The target is a phage tail assembly protein from Candidatus Hamiltonella defensa, or possibly one domain of it.

Target sequence: MKSIALSKPIKVHNETISVLDIQEPTFDQVEKFGIPFSYSERGDMRLDTRSALAYLPELAGIPRSSAQQLALHDVFVASMTLVGFF

Starting nanobody (VHH), numbered sequentially along the chain: QVKLEESGGGLVQAGGSLRLSCAASGRTSSIIHNGWFRQTPGKERELVAAINRSGTFTHYADSVKGRFTISRDNAKSTVYLQMNSLKPEDTAVYYCAASVRFGSFDYWGPGTQVTVSS

Here is the predicted structure of the unmutated complex.
């Protein structure tokens, strides 16, 4: 588990949260969502944004509608946290 | 910071095998991914293989899949490239590299020559 401090709070059910706790992906989640990055032939690491965004609600234990409230900066930080598990 | 040094290069006949080693020193705990690259004169450096810190994820260039295996020994801070069924087109300078953040590889070794004769 890794925690990130949000630059902008989001609403989860009746609460406003400013910290997102991101759990490590399970085998089933990796099978479902894949590897959230790839390498180019030249070795550039490229985030697979579609895959990363699919992981976030499940790994953070929040509804998709709450994840949609995340500021872009916080989406990026959460995505990099997710990549760090791999 | 992080220092990398390759070993194990040399001359080998086509069909043969070599094992490259990459020893890391310094702040090795900051490394998130290790990679092996190769470069021939007049061409851009290409990624050959990559491995994450835990060794649970690996990536290979299509041209080496099934022939090359990347692995690591965290106790020795060393990453390996086992190269089997070598072909003349595998002839290149091989570089090990390390990434301490997502995006690209930040640290590089000086390179080791691999020459595959026909």
């Amino acid at each position: 588990m890794k925690s990130i401090a949000l630059s902008k709070p989001i609403k989860v059910h009746n609460e406003t949260i400013s910290v997102l706790d991101i759990q490590e992906p399970t085998f089933d989640q990796v099978e479902k969502f894949g590897i959230p990055f790839s390498y180019s032939e030249r070795g550039d690491m490229r985030l697979d944004t579609r895959s990363a965004l699919a992981y976030l609600p499940e790994l953070a234990g929040i509804p998709r509608s709450s994840a949609q409230q995340l500021a872009l900066h916080d989406v990026f930080v959460a995505s990099m946290t997710l990549v760090g598990f791999f | 910071q992080v220092k990398l040094e390759e070993s194990g290069g040399g001359l080998v006949q086509a069909g043969g095998s070599l094992r490259l080693s990459c020893a890391a020193s310094g702040r090795t705990s900051s490394i998130i991914h290790n990679g092996w690259f190769r470069q021939t004169p007049g061409k851009e450096r290409e990624l050959v293989a990559a491995i994450n810190r835990s060794g649970t994820f690996t990536h290979y260039a299509d041209s080496v899949k099934g022939r090359f295996t990347i692995s690591r020994d965290n106790a020795k801070s060393t990453v390996y490239l086992q190269m089997n069924s070598l072909k003349p087109e595998d002839t290149a300078v091989y570089y090990c590299a390390a990434s301490v953040r997502f995006g690209s590889f930040d640290y590089w070794g000086p390179g080791t020559q691999v020459t595959v004769s026909s």

All structures and changes in binding described here are computed predictions, not measurements.

## Mutant 1: H33R

The binder's His33, in CDR1, rests against target Phe37 and Met45 and hydrogen-bonds to target Tyr39. Following H33R, the binder is predicted to bind much more strongly. Arg33 lies against all three residues and hydrogen-bonds to the backbone of target Phe86, although binder Phe57 loses contact with Tyr39. Arginine probably suits the site because its long stem covers nonpolar surface while its tip reaches a backbone acceptor. This mutant becomes the best design so far.

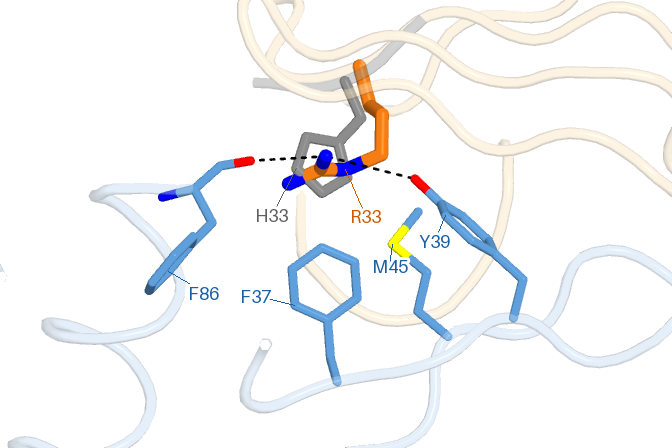
H33R, with the old side chain in gray, the new one in orange, and target Phe37, Tyr39, Met45 and Phe86 in blue. In every panel, a dashed line is a polar contact in that particular model; some don't hold up in repeat predictions, and the text doesn't count them.

## Mutant 2: F102L

Phe102, in the binder's CDR3, contacts target Phe37, Met45, Arg46, Leu47, Met80 and Val83. In this binder, F102L reduces predicted binding. Leucine reaches only target Met80 and Gly84, and the backbone hydrogen bond from binder Gly103 to target Met45 disappears. The smaller side chain seems unable to span this largely hydrophobic patch, and Phe102 stays.

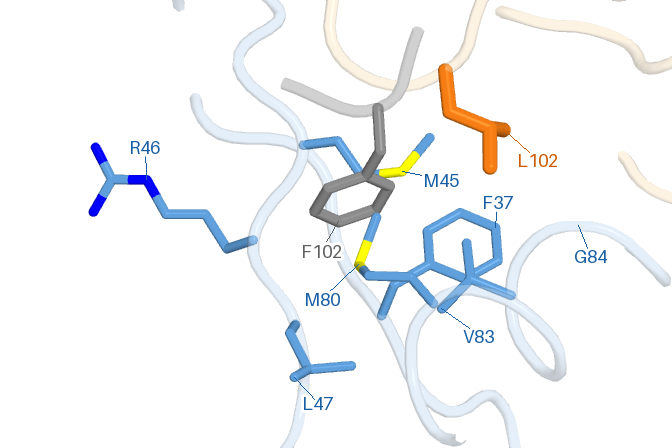
F102L beside target Phe37, Met45, Arg46, Leu47, Met80, Val83 and Gly84.

## Mutant 3: F102Q

Here glutamine replaces binder Phe102, whose ring bridges a target strand and the helix bearing Met80 and Val83. Adding F102Q should make binding far weaker. The complex cannot be modelled reliably, so new contacts are unknown. A polar amide is probably a poor match for these nonpolar surroundings, and it is discarded.

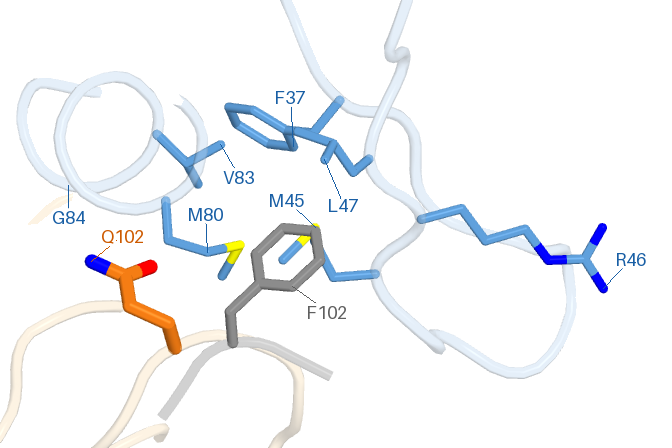
F102Q with target residues including Met45, Leu47, Met80 and Val83.

## Mutant 4: F102Y

Tyrosine adds a hydroxyl to the same binder ring, which lies among target Met45, Leu47, Met80 and Val83. If F102Y is engineered into the binder, the target is expected to find it a looser partner. Tyr102 retains only Met80. Binder Arg33 leaves target Phe37 and Met45 and gains a hydrogen bond to the Val83 backbone, while binder Asn52 switches from the backbone of target Phe86 to that of Phe85. Binder Arg53 also approaches the like-charged target Lys2. The hydroxyl apparently fits poorly and shifts the interface, so phenylalanine is retained.

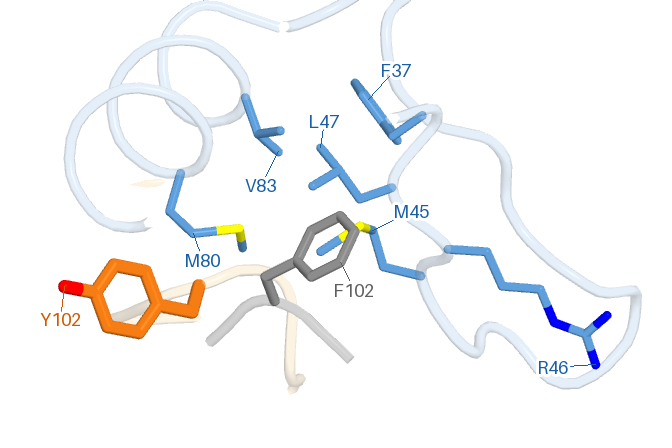
F102Y near target Phe37, Met45, Arg46, Leu47, Met80 and Val83.

## Mutant 5: G103M

The binder's Gly103, in CDR3, forms a backbone-to-backbone hydrogen bond with target Met45. Carrying G103M, the binder is predicted to be impaired in binding relative to the best design so far. Met103 touches target Met45 but loses the hydrogen bond, and neighbouring Phe102 withdraws from target Phe37 and Arg46. A side chain here may prevent the two backbones from pairing. Gly103 is kept.

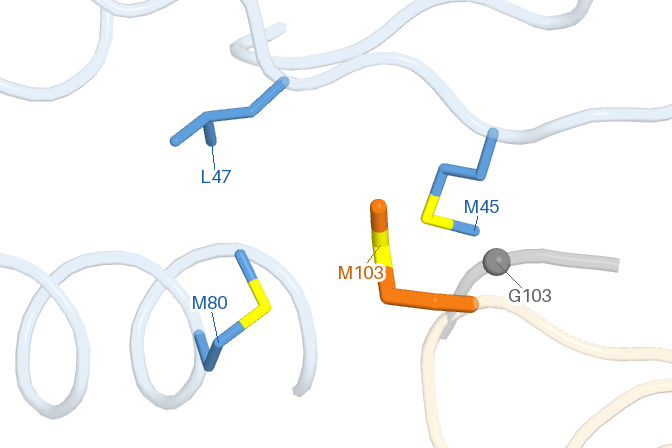
G103M alongside target Met45, Leu47 and Met80.

## Mutant 6: R101P and F105T

In the binder's CDR3, Arg101 only grazes target Met45, whereas Phe105 lies against target Tyr39 and Met45. Following R101P and F105T, predicted binding is far weaker, and no dependable binding geometry emerges. Proline could distort the loop and threonine gives up an aromatic surface, but their effects cannot be separated. Neither is kept.

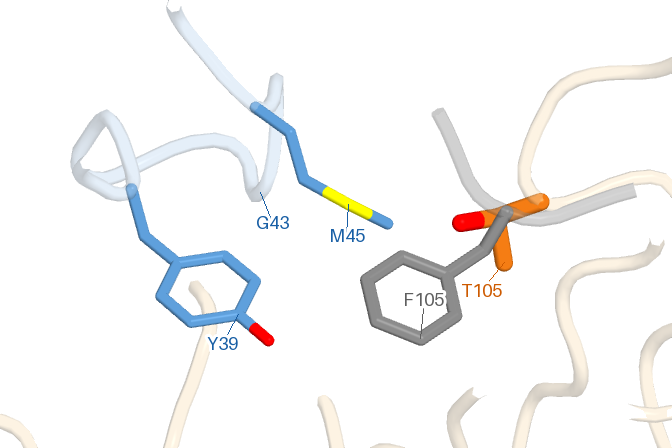
F105T, laid onto the earlier design's pose, with target Tyr39, Gly43 and Met45.

## Mutant 7: R33K

Binder Arg33 contacts target Phe37, Tyr39 and Met45 and hydrogen-bonds to the Phe86 backbone. In this binder, R33K sharply reduces predicted binding, leaving its placement on the target uncertain. Positive charge alone appears insufficient, since lysine lacks arginine's reach and its flat, multi-donor guanidinium group. Arg33 stays.

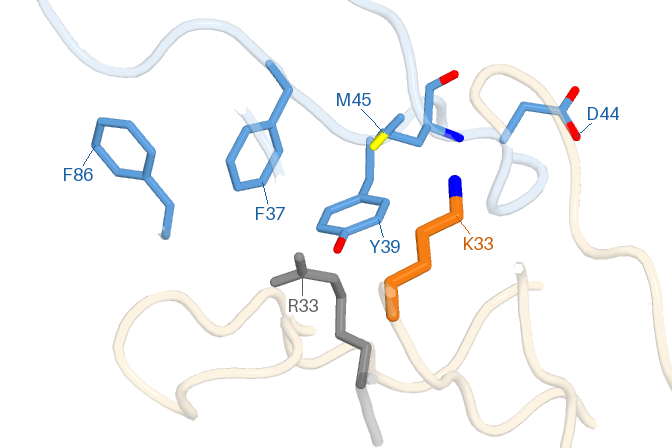
R33K among target Phe37, Tyr39, Asp44, Met45 and Phe86.

## Mutant 8: R33L

Leucine now replaces binder Arg33, which combines nonpolar contacts with a hydrogen bond to target Phe86. Adding R33L should make binding much weaker. No convincing complex is obtained. Leucine might mimic the arginine stem, but its side chain cannot donate a hydrogen bond, and it is dropped.

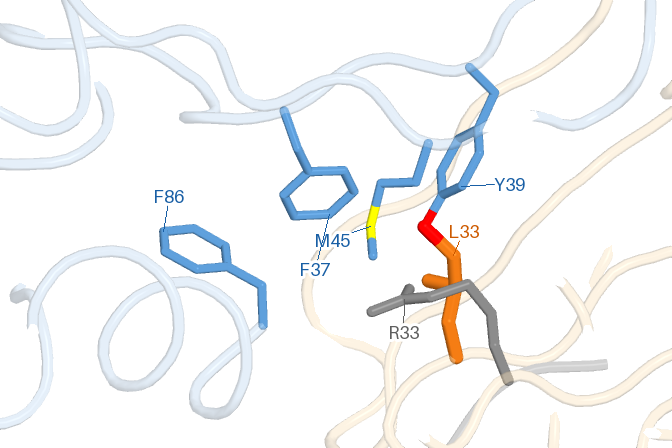
R33L with target Phe37, Tyr39, Met45 and Phe86.

## Mutant 9: R33I

This mutant puts isoleucine where binder Arg33 meets target Phe37, Tyr39, Met45 and Phe86. If R33I is introduced, the target is expected to find the binder a far looser partner. The docking is again unresolved. Branching nearer the backbone supplies neither the length nor the polar tip that this site seems to favor, so arginine remains.

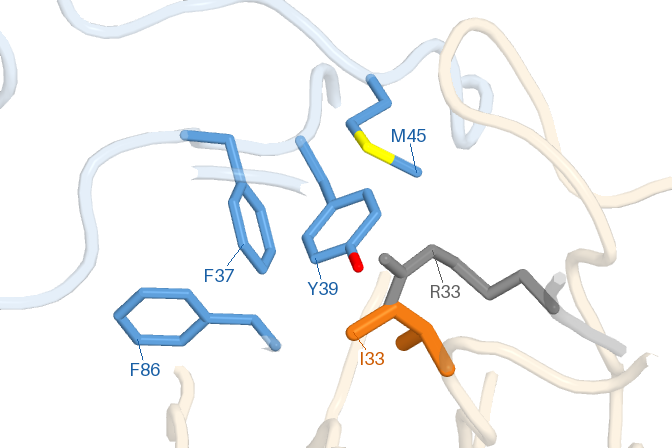
R33I next to target Phe37, Tyr39, Met45 and Phe86.

## Mutant 10: G103N

Asparagine replaces binder Gly103, the backbone partner of target Met45. Carrying G103N, the binder is predicted to be severely impaired in binding compared with the best design so far, and it has no well-defined position on the target. With both polar and nonpolar replacements disfavored, the loop probably needs glycine's small size or backbone freedom. Glycine is retained.

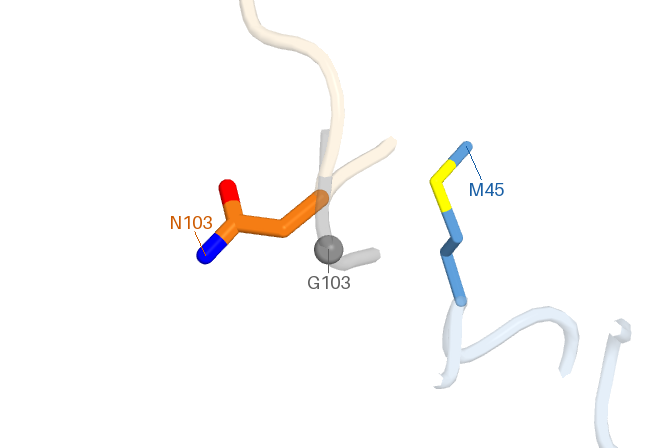
G103N beside target Met45.

## Mutant 11: R33F

Binder Arg33, which lies against the rings of target Phe37 and Tyr39 and bonds to Phe86, is replaced by phenylalanine. Following R33F, the binder is predicted to bind much more weakly. No trustworthy arrangement is found. An aromatic ring without a hydrogen-bond donor appears to serve no better than the aliphatic side chains, and it is set aside.

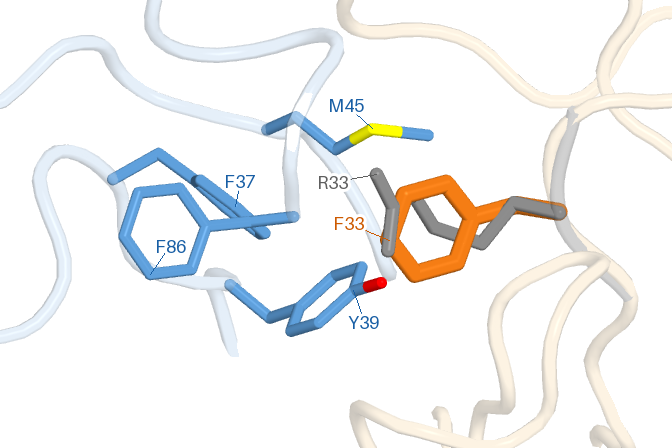
R33F, superimposed on the earlier design's pose, with target Phe37, Tyr39, Met45 and Phe86.

## Mutant 12: R53S and R101E

Binder Arg53, in CDR2, has no consistent contact with the target, and binder Arg101 merely brushes target Met45. In this binder, R53S and R101E together boost predicted binding. Neither new residue steadily touches the target, so the contacts do not explain the gain. The lower positive charge may matter, but neither replacement can be credited alone. Both are carried into the best design so far.

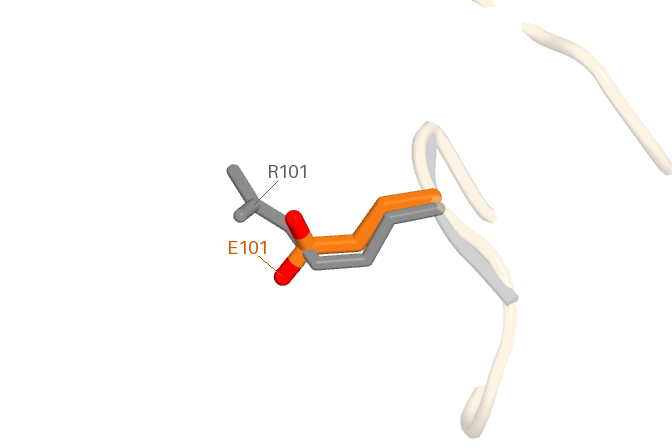
R101E, with no target residue close enough to be drawn.

## Mutant 13: R33A

In the updated design, binder Arg33 contacts target Phe37 and Met45 and hydrogen-bonds to the Phe86 backbone. Adding R33A should make binding far weaker. The bound arrangement becomes too uncertain to interpret. A methyl group presumably provides neither the packing nor the hydrogen bond, and Arg33 is kept.

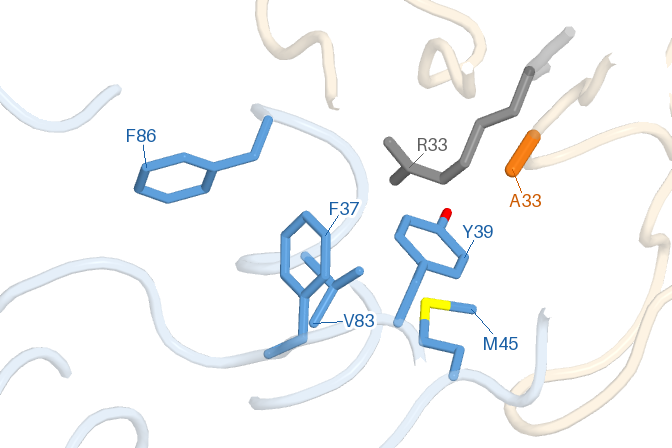
R33A with target Phe37, Tyr39, Met45, Val83 and Phe86.

## Mutant 14: S99L

Ser99, in the binder's CDR3, makes no lasting contact with the target. If S99L is engineered in, the target is expected to find the binder a tighter partner. Leu99 settles against target Met45. Binder Arg33 leaves target Phe37 but hydrogen-bonds to Tyr39, binder Ser104 hydrogen-bonds to target Asp44, and binder Phe105 gains contact with target Gly43. Leucine probably fills unused space beside the methionine and helps seat the loop. This mutant becomes the best design so far.

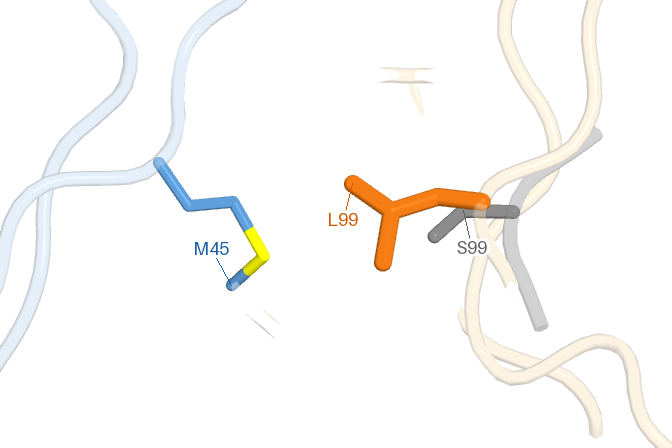
S99L next to target Met45.

## Mutant 15: F57L and L99S

Binder Phe57, in CDR2, covers target Ile35, Phe37 and Phe86, while binder Leu99 touches target Met45. Carrying F57L and L99S, the binder is predicted to be impaired in binding relative to the best design so far. Leu57 keeps Ile35 and Phe37 but loses Phe86, and Ser99 scarcely reaches Met45. The hydrogen bonds from binder Arg33 and Ser104 to target Tyr39 and Asp44 vanish. Undoing S99L could account for the decline, leaving the effect of F57L unclear. Both replacements are discarded.

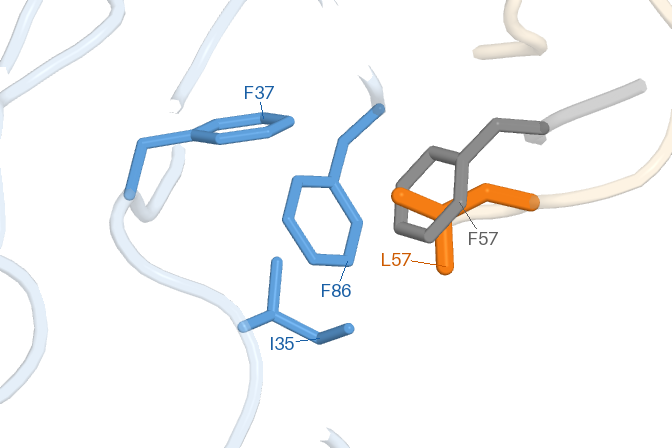
F57L against target Ile35, Phe37 and Phe86.

## Mutant 16: N52W and F57W

In the binder's CDR2, Asn52 touches target Phe86 and hydrogen-bonds to its backbone, and Phe57 contacts target Ile35, Phe37 and Phe86. Following N52W and F57W, predicted binding is much weaker, with no credible model of the complex. Two bulky indoles may crowd this region, although either one could be responsible. Neither is carried forward.

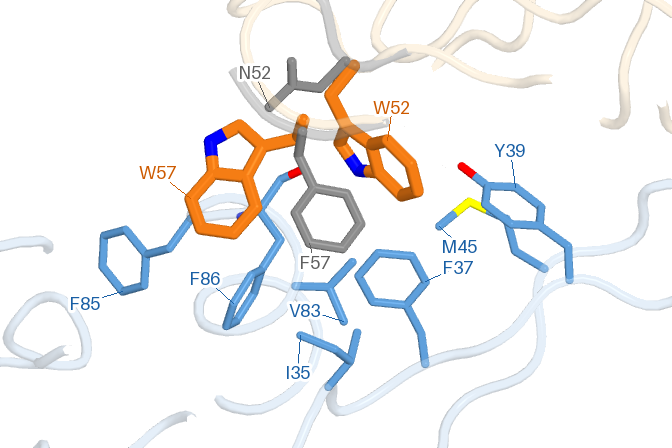
N52W and F57W, placed on the earlier design's pose, with target residues including Ile35, Phe37, Tyr39 and Phe86.

## Mutant 17: L99I and S104D

Binder Leu99 rests on target Met45, and binder Ser104, also in CDR3, hydrogen-bonds to target Asp44. In this binder, L99I and S104D greatly reduce predicted binding, and the contacts cannot be assigned. The new aspartate may repel Asp44, and isoleucine's branching may fit poorly, but neither is tested alone. Both are dropped.

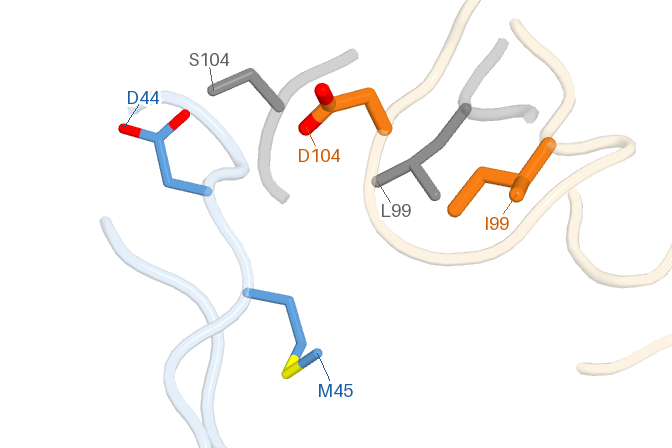
L99I and S104D near target Asp44 and Met45.

## Mutant 18: F105L

Binder Phe105 now lies against target Tyr39 and Gly43. Adding F105L should make binding far weaker. The binder finds no clear footing on the target. As with the threonine tried earlier, the loss of a broad, flat ring is a plausible cause, and hydrophobicity alone seems insufficient. Phe105 stays.

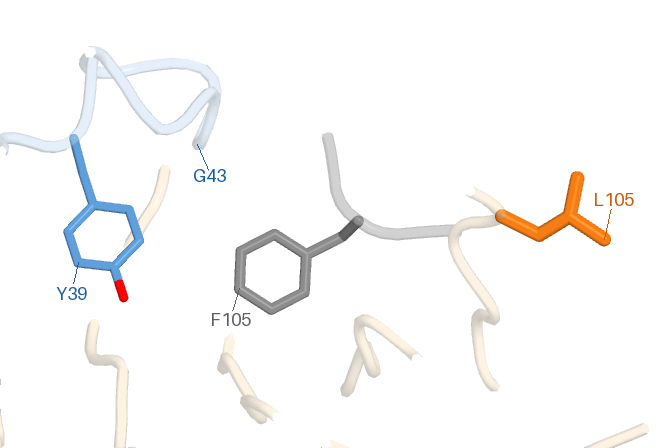
F105L, overlaid on the earlier design's pose, with target Tyr39 and Gly43.

## Mutant 19: N52F

Binder Asn52 contacts target Phe86 and hydrogen-bonds to its backbone. If N52F is introduced, the target is expected to find the binder a much looser partner. No reliable complex results. Phenylalanine adds bulk and removes the amide, which suggests that N52W could likewise have sufficed for the loss in mutant 16. Asn52 is retained.

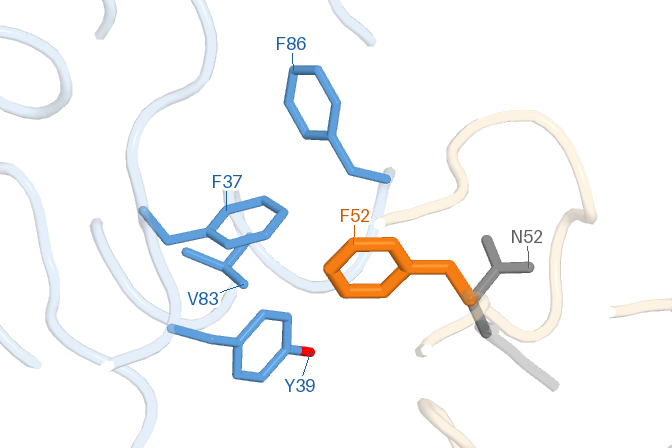
N52F among target Phe37, Tyr39, Val83 and Phe86.

## Overall best design

Mutant 14, which combines H33R, R53S, S99L and R101E, is the best design overall. It is predicted to bind far more strongly than the starting nanobody, with moderate confidence in the modelled interface.

Final sequence: QVKLEESGGGLVQAGGSLRLSCAASGRTSSIIRNGWFRQTPGKERELVAAINSSGTFTHYADSVKGRFTISRDNAKSTVYLQMNSLKPEDTAVYYCAALVEFGSFDYWGPGTQVTVSS

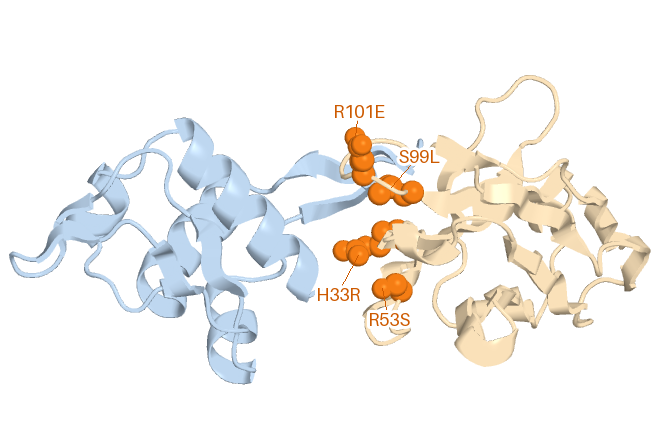
The final complex, with the target in pale blue, the binder in pale orange and the side chains that differ from the start as orange spheres.

## What the target favors

The predictions favor a binder that covers the target's strand residues Tyr39 and Met45, reaches helical Met80 and Val83, and hydrogen-bonds to exposed backbone. On the binder, this means arginine at 33 for packing and polar reach, phenylalanine at 102 and 105 for broad nonpolar contact, glycine at 103 for backbone pairing, and leucine at 99 against target Met45. Binder Asn52 provides a compact polar partner for target Phe86. Binder Phe57 and Ser104 also contribute contacts, and Ser53 with Glu101 is favored as a pair, but none of these is tested singly.

Other binder contacts are never varied. Ala50 and His59 in CDR2 touch target Tyr39. In the framework, Phe37 touches target Gly43, Glu44 forms a salt bridge with target Arg42, and Leu47 lies on target Tyr39 and Gly43 while pairing with the Glu41 backbone.

The predictions disfavor lysine or nonpolar residues at binder position 33, aromatic bulk at 52, smaller or more polar residues at 102 and 105, and side chains at 103. More tentatively, they argue against an acidic residue facing target Asp44.